Recognition of a heavy-metal-associated domain by a nanobody

A helical surface rich in alanine gives a binder little to grip. Its methyl groups make low nonpolar relief, and the charged and polar groups around them are costly to bury without a partner. Such a site lay on the target here, a heavy-metal-associated domain-containing protein from Candidatus Faeciplasma. All structures and binding outcomes below were predicted by computer, and none was measured.

Target sequence: MLFSPGKTETLCVEGMKCAHCKKSVENAAVGVKGVKKAEAELSGGVLTLTIDKDAPEAVLDEVVAAVNACGFKAHR

Starting nanobody: DVQLVESGGGLVQPGGSLRLSCAASESIAGIKFLAWYRQGPGEQRELVAVINSDGMAYYADSVKGRFTISRDNAKNMVYLLMSNLRPEDTAVYYCNRLGSGPWGQGTQVTVSS

Predicted complex (target, then binder):
Amino acid sequence: MLFSPGKTETLCVEGMKCAHCKKSVENAAVGVKGVKKAEAELSGGVLTLTIDKDAPEAVLDEVVAAVNACGFKAHR
Amino acid sequence: DVQLVESGGGLVQPGGSLRLSCAASESIAGIKFLAWYRQGPGEQRELVAVINSDGMAYYADSVKGRFTISRDNAKNMVYLLMSNLRPEDTAVYYCNRLGSGPWGQGTQVTVSS
């Protein structure tokens, strides 16, 4: 196949208490180059990312930094 | 295509301070995340600090409490104020959009007696 369909990664995010928080976390994550899609889950505090298959490992650290720069507590 | 040019590096004694500057070729007002990275001798480039469009910042644990990132959208500048410098902070420092390449030349910071 000529394309890379992406890979799924998850992060833990604390501090998401409402629908606005979910949206803020998702918007921050998709702002990082290499992230195709981000879905945050309030009940579990899980951020699920769809990222480019060839994205460097640093993309996850950059998503953590972006989410934390918005006032949340993200980690791997 | 925004270009970011780093400056302000130099030789400083342990415990000293430096302020790094990053000049942008275009407006930075619409850039959500701006960052400083560094790369020490024989090391991988690491994220040091991030600042969002609202001025909220995140720092790597190794520099938290000692470094301050700021942005001046009117001047198209990003700054890194480094205080209480240690030999371990010796590195080439790079300014960029978060998650972006390519990298500029960077600015060398050397902390030595």

Residues are numbered sequentially along each chain, not by an antibody scheme. In the starting model, binder Phe33 (CDR1), Asn52, Met56 and Tyr58 (CDR2) gathered around target Ala69. Binder Leu98 (CDR3) lay against target Glu62, which also accepted a hydrogen bond from Tyr37 of the binder's framework. Each mutant was made from the running best and compared with it.

1. Binder Asn52, which hydrogen-bonded to the backbone of target Ala69, was changed to Phe. The mutation was predicted to impair binding severely, and the mutant could not be placed reliably on the target. A phenyl ring cannot form that hydrogen bond, and its bulk may also have crowded the helix.

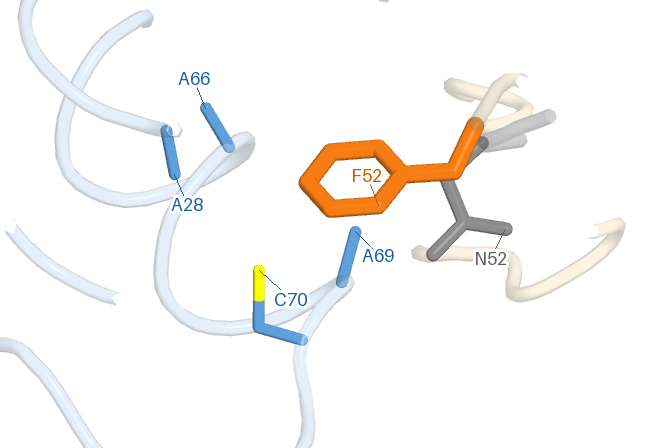
Asn52 to Phe, with the old side chain in gray, the new one in orange, and target Ala28, Ala66, Ala69 and Cys70 in blue. Throughout, dashed lines are the polar contacts of just the one model drawn; the description keeps to bonds found in a majority of the models.

2. Leu98 to Arg replaced the binder side chain that rested against target Glu62 and Ala66. The predicted effect was strongly negative, with no dependable binding geometry. Although a salt bridge to the glutamate might have seemed possible, the position probably needed compact nonpolar packing that a long, charged chain could not supply.

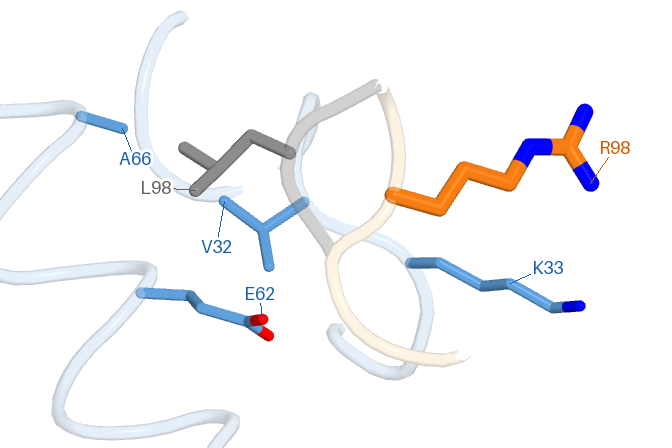
Leu98 to Arg, overlaid on the earlier pose, near target Val32, Lys33, Glu62 and Ala66.

3. Binder Tyr58, lying across target Ala65, Asn68 and Ala69, became Val. This was predicted to be roughly neutral, and the starting design remained the running best. Valine touched the same residues, while binder framework Leu47 gained contact with target Glu62. A small nonpolar group could apparently stand in for the phenol.

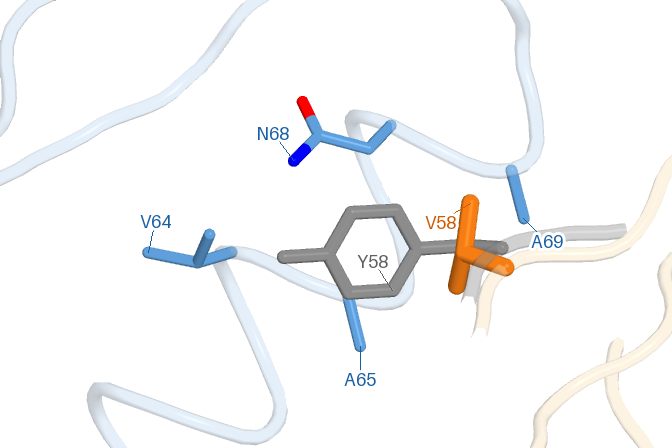
Tyr58 to Val beside target Ala65, Asn68 and Ala69.

4. Tyr58 to Arg and Leu98 to Lys together altered the binder's contacts with target Ala65, Asn68 and Ala69 and with Glu62 and Ala66, respectively. The mutant scored far below the running best, and its orientation was uncertain. Burying charges against alanines was a plausible cost, though the share of each mutation could not be separated.

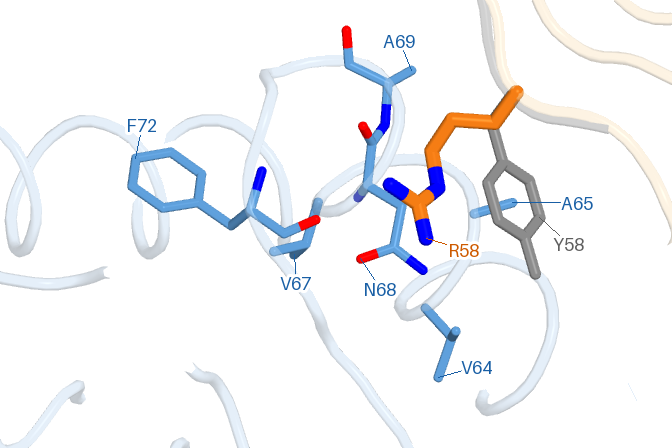
Tyr58 to Arg, overlaid on the earlier pose, near target Ala65, Asn68 and Ala69.

5. Val50 in the binder's CDR2, which only grazed target Ala65 and Ala69, was changed to Met. The substitution was computed to be highly unfavorable and yielded no trustworthy complex. Light contact need not mean spare room, and the longer chain may have held the surfaces apart.

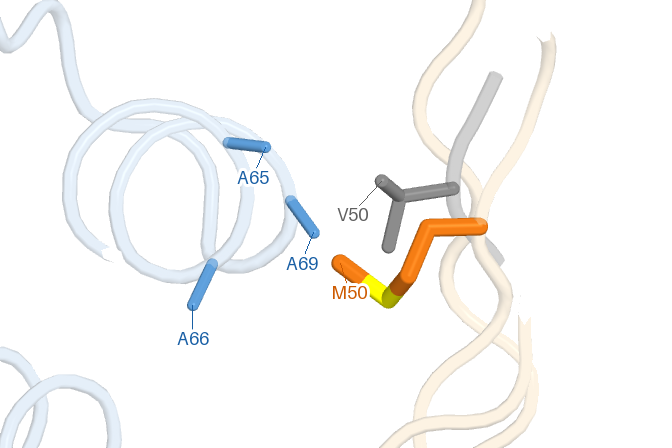
Val50 to Met facing target Ala65, Ala66 and Ala69.

6. Phe33 to Asp removed the binder ring that covered target Ala28, Ala66, Ala69 and Cys70. It was predicted to be deleterious, and the mode of binding was unresolved. The ring had spanned two helices, and a short carboxylate that prefers water was presumably a poor match for their nonpolar surface.

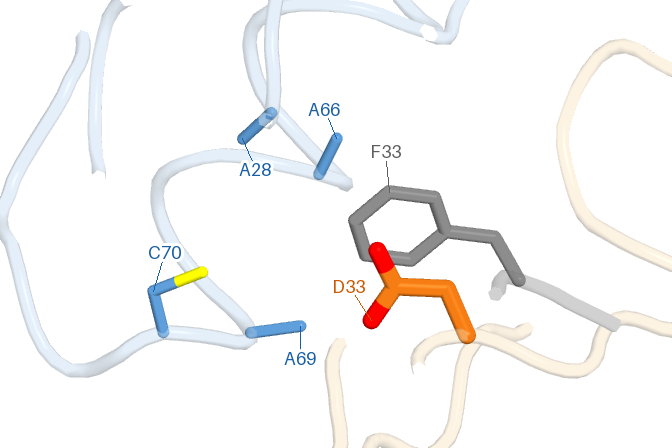
Phe33 to Asp among target Ala28, Ala66, Ala69 and Cys70.

7. Binder Tyr58, over target Ala65, Asn68 and Ala69, became Trp, while Gly99 in CDR3, which scarcely reached target Lys33 and Glu62, became Gln. The pair was predicted to improve binding, and both mutations were carried forward. Trp58 kept the tyrosine's partners, and Gln99 settled against target Lys33. Elsewhere, binder Leu47 met target Glu62 and binder Leu98 reached target Val32, while binder Phe33 lost target Ala69. The broader ring, the added CDR3 side chain or a small reseating of the interface could each have contributed.

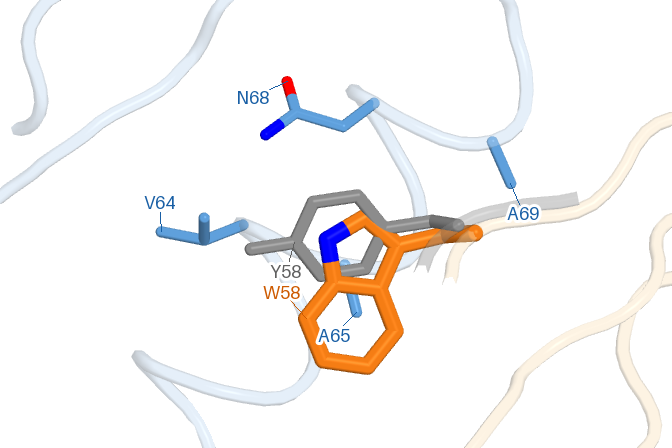
Tyr58 to Trp beside target Ala65, Asn68 and Ala69.

8. Phe33 to Ser was combined with Leu98 to Phe. In the running best, binder Phe33 touched target Ala28, Gly31, Ala66 and Cys70, and binder Leu98 touched target Val32, Glu62 and Ala66. A large negative effect was predicted, without a well-defined complex. Lost nonpolar cover at one position and crowding at the other were both possible causes.

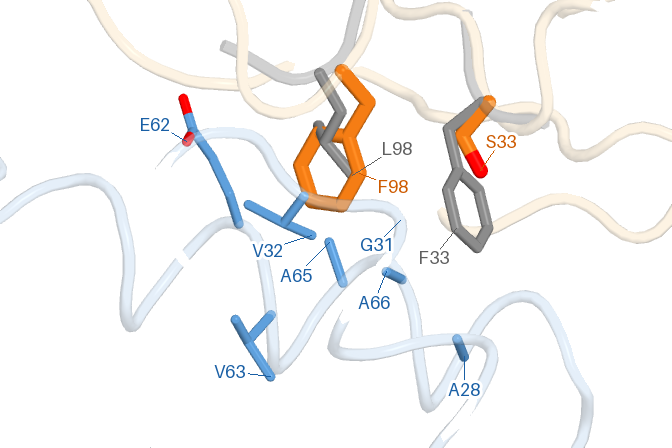
Leu98 to Phe and Phe33 to Ser, overlaid on the earlier pose, near target Ala28, Gly31, Val32, Glu62 and Ala66.

9. Binder Asn52, still hydrogen-bonded to the backbone of target Ala69, was changed to Tyr. This mutant scored far below the running best and had no reliable placement. Tyrosine can donate a hydrogen bond, but from much farther out than asparagine. As with phenylalanine, a ring seemed too large for this close approach to the backbone.

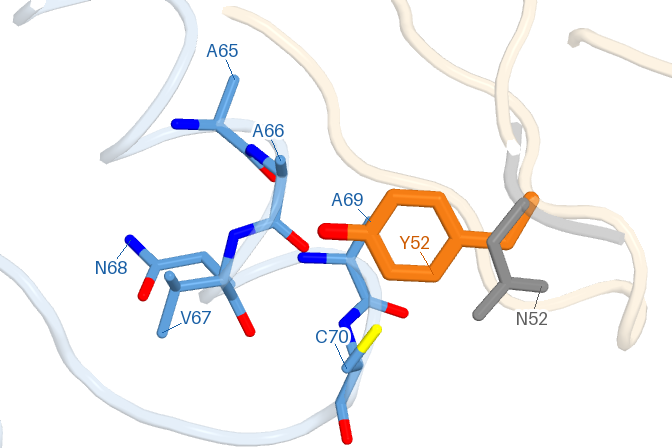
Asn52 to Tyr, overlaid on the earlier pose, near target Asn68, Ala69 and Cys70.

10. Asn52 to Tyr, at the backbone contact with target Ala69, was paired with Ser100 to Lys in the binder's CDR3, where serine brushed target Pro56, Ala58 and Glu62. The combination was computed to be very unfavorable, and its geometry remained uncertain. The tyrosine alone had sufficed for a large predicted loss, so little could be said of the lysine except that it did not compensate.

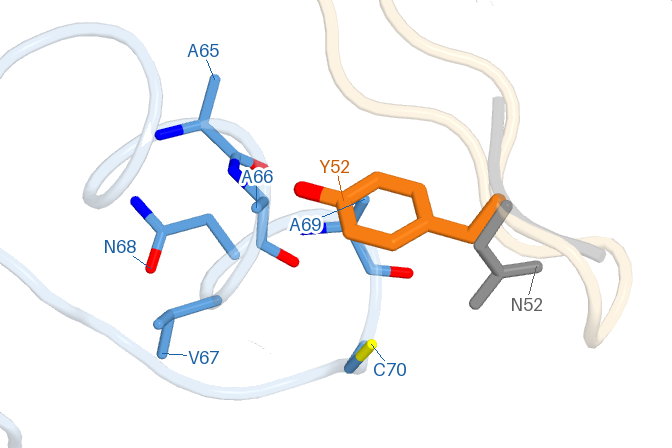
Asn52 to Tyr in the double mutant, overlaid on the earlier pose, near target Asn68, Ala69 and Cys70.

11. Phe33 to Ile put a branched aliphatic group where the binder's ring had met target Ala28, Gly31, Ala66 and Cys70. It was predicted to impair binding greatly, and no convincing arrangement emerged. Hydrophobicity alone appeared insufficient, since such small target residues may require the reach and flat face of a ring.

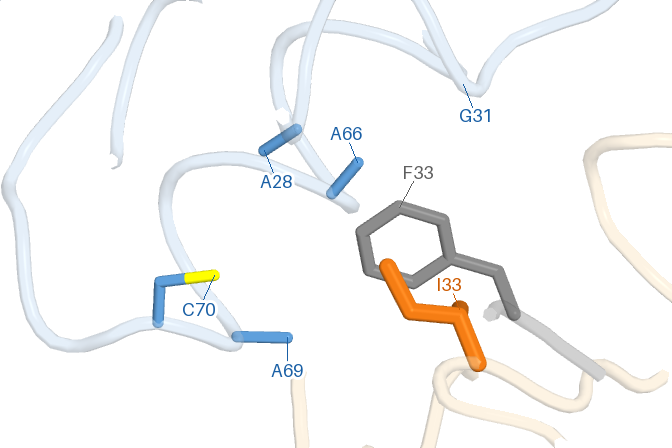
Phe33 to Ile among target Ala28, Gly31, Ala66 and Cys70.

12. Binder Leu98, against target Val32, Glu62 and Ala66, became Val, and binder Ser100, in marginal contact with target Pro56, Ala58 and Glu62, became Phe. Together they were predicted to be strongly deleterious, and new contacts could not be assigned. Valine may have been too short to fill the leucine's place, but the pair did not isolate either mutation.

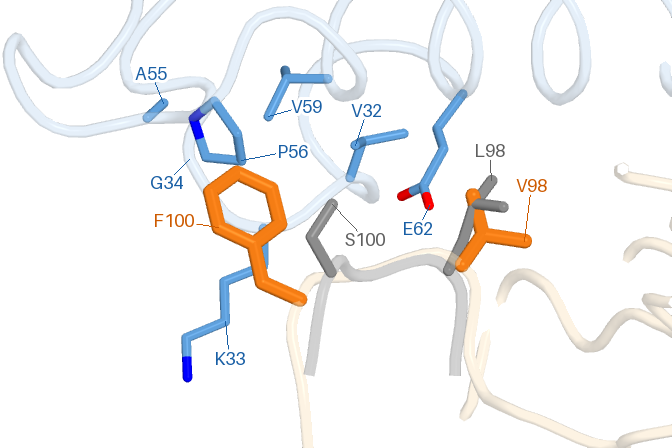
Leu98 to Val and Ser100 to Phe near target Val32, Lys33, Pro56 and Glu62.

13. Ser100 to Trp enlarged the binder residue that had only skimmed target Pro56, Ala58 and Glu62. The mutant scored above the running best and replaced it. Trp100 lay against all of these residues and hydrogen-bonded through its backbone to target Glu62, while binder Tyr37 added packing against the same glutamate. Indole rings pair well with proline and methyl groups, and this contact may have steadied the loop for the hydrogen bond.

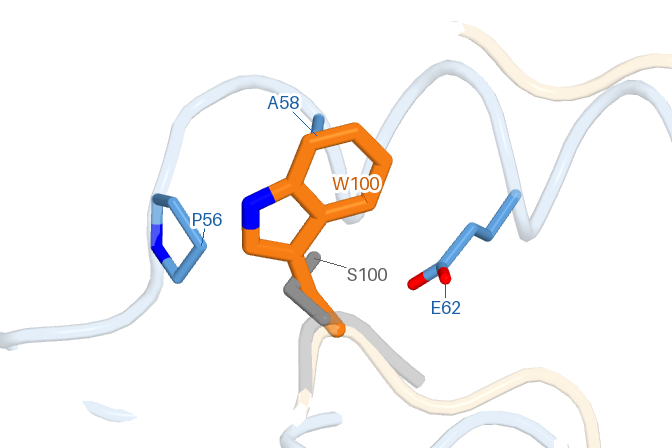
Ser100 to Trp beside target Pro56, Ala58 and Glu62.

14. Trp100 to Ala cut back the binder residue that now covered target Pro56 and Ala58 and bonded to Glu62. The predicted effect was sharply negative. Alanine kept no persistent contact with the target, and binder Tyr37 lost its packing against target Glu62. Even the backbone hydrogen bond disappeared, which suggested that the indole had held the main chain in position.

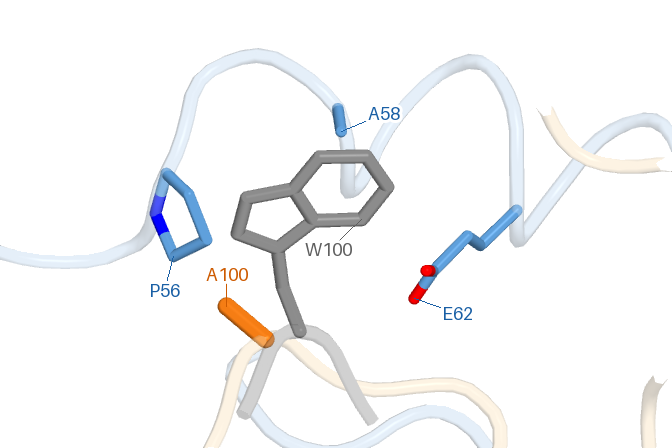
Trp100 to Ala beside target Pro56, Ala58 and Glu62.

15. Binder Leu98, seated among target Val32, Glu62 and Ala66, was changed to Phe, this time alone. The mutation was computed to be highly unfavorable. The ring retained the leucine's partners, but binder Trp100 lost target Ala58 and gained target Lys33. The extra bulk had probably shifted the nearby indole, so keeping the same partners did not ensure the same fit.

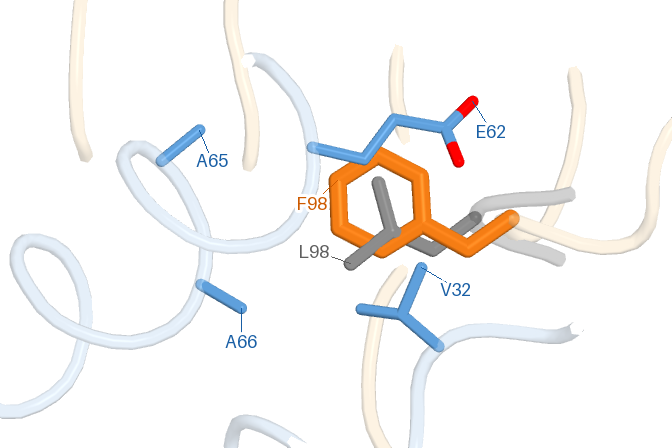
Leu98 to Phe among target Val32, Glu62, Ala65 and Ala66.

16. Ala57 to Arg changed a binder CDR2 residue that hardly met target Ala69, and Leu98 to Tyr changed the contact with target Val32, Glu62 and Ala66. The mutant scored far below the running best and could not be positioned with confidence. Given the result with phenylalanine, a ring at position 98 was a likely cause, while the arginine's effect remained unknown.

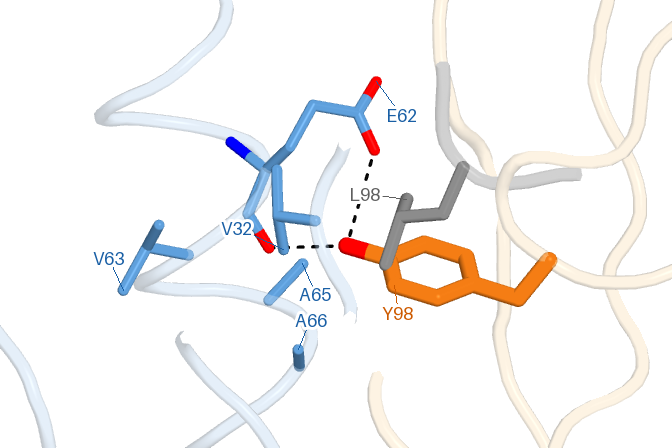
Leu98 to Tyr, overlaid on the earlier pose, near target Val32, Glu62 and Ala66.

17. Binder Met56, against target Ala69 and Cys70, became Thr, and binder Trp58, across target Ala65, Asn68 and Ala69, became Gln. The pair was predicted to impair binding severely. Thr56 no longer reached target Cys70 and Gln58 no longer reached target Ala65, though their other contacts remained. The smaller, more polar side chains probably covered too little of the helix, but neither could be blamed individually.

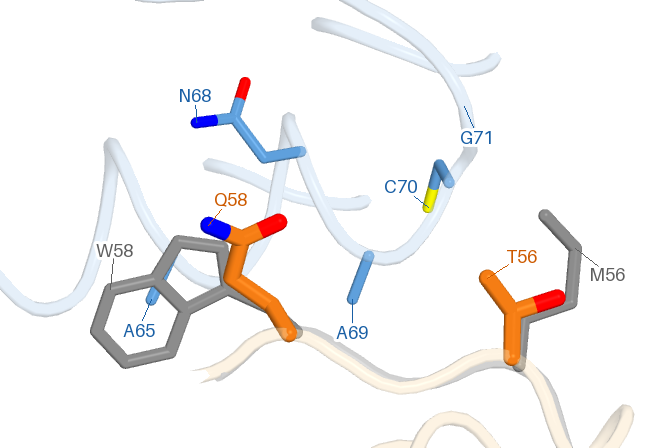
Trp58 to Gln and Met56 to Thr along target Ala65, Asn68, Ala69 and Cys70.

18. Leu98 to Ile exchanged the binder side chain touching target Val32, Glu62 and Ala66 for its isomer. This was predicted to be strongly deleterious. Ile98 kept target Glu62 and Ala66 but lost Val32, and binder Trp100 lost target Ala58. Because volume and hydrophobicity were nearly unchanged, the position of the branch appeared to matter.

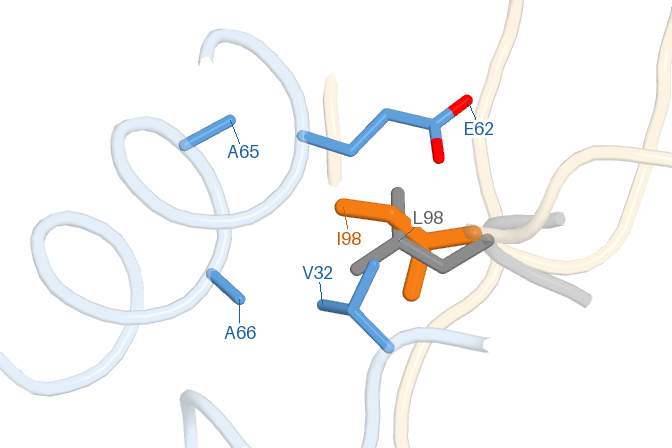
Leu98 to Ile among target Val32, Glu62, Ala65 and Ala66.

19. Trp58 to Gly removed the binder side chain lying over target Ala65, Asn68 and Ala69. The predicted effect was large and negative, with no settled binding mode. Valine had earlier substituted for tyrosine here, so a ring was not indispensable, but glycine offered no side-chain surface and may also have loosened the backbone.

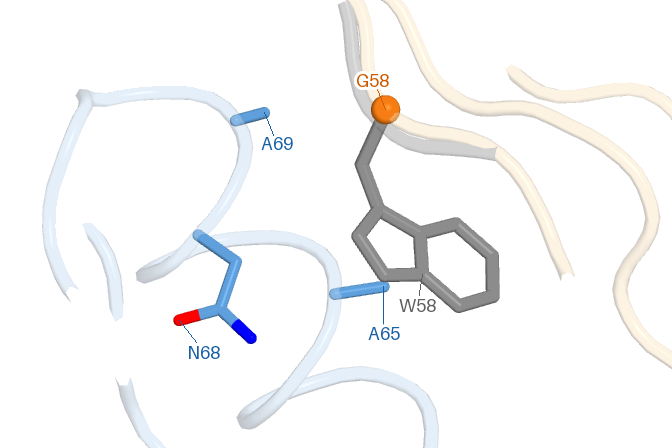
Trp58 to Gly, overlaid on the earlier pose, near target Ala65, Asn68 and Ala69.

The best design overall was mutant 13, which carried Tyr58 to Trp, Gly99 to Gln and Ser100 to Trp. Its predicted binding was far better than that of the starting design, and its interface was modelled with confidence.

Final nanobody: DVQLVESGGGLVQPGGSLRLSCAASESIAGIKFLAWYRQGPGEQRELVAVINSDGMAWYADSVKGRFTISRDNAKNMVYLLMSNLRPEDTAVYYCNRLQWGPWGQGTQVTVSS

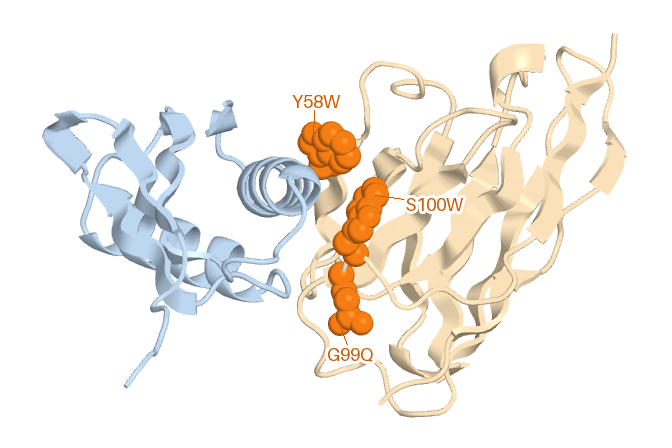
The whole final complex, with the target in pale blue, the binder in pale orange and the side chains that differ from the start as orange spheres.

The predictions favored broad nonpolar side chains over the target's small residues: binder Phe33 across target Ala28, Gly31, Ala66 and Cys70, and binder Trp100 over target Pro56 and Ala58. Binder Met56 and Trp58 covered the helix around target Ala69, with position 58 allowing some latitude in size. Trp58 and Gln99, which met target Lys33, were favored as a pair. Closer fits called for leucine at binder position 98, valine rather than methionine at 50, and the short amide of Asn52 at the backbone of target Ala69. Further modelled hydrogen bonds joined binder Tyr37 and the Trp100 backbone to target Glu62, and binder Lys32 to the backbone of target Asn27, although binder positions 32 and 37 were never varied. The predictions argued against rings at binder position 52, charge, rings or altered branching at 98, giving up the ring at 33, and stripping the side chain from 58 or 100.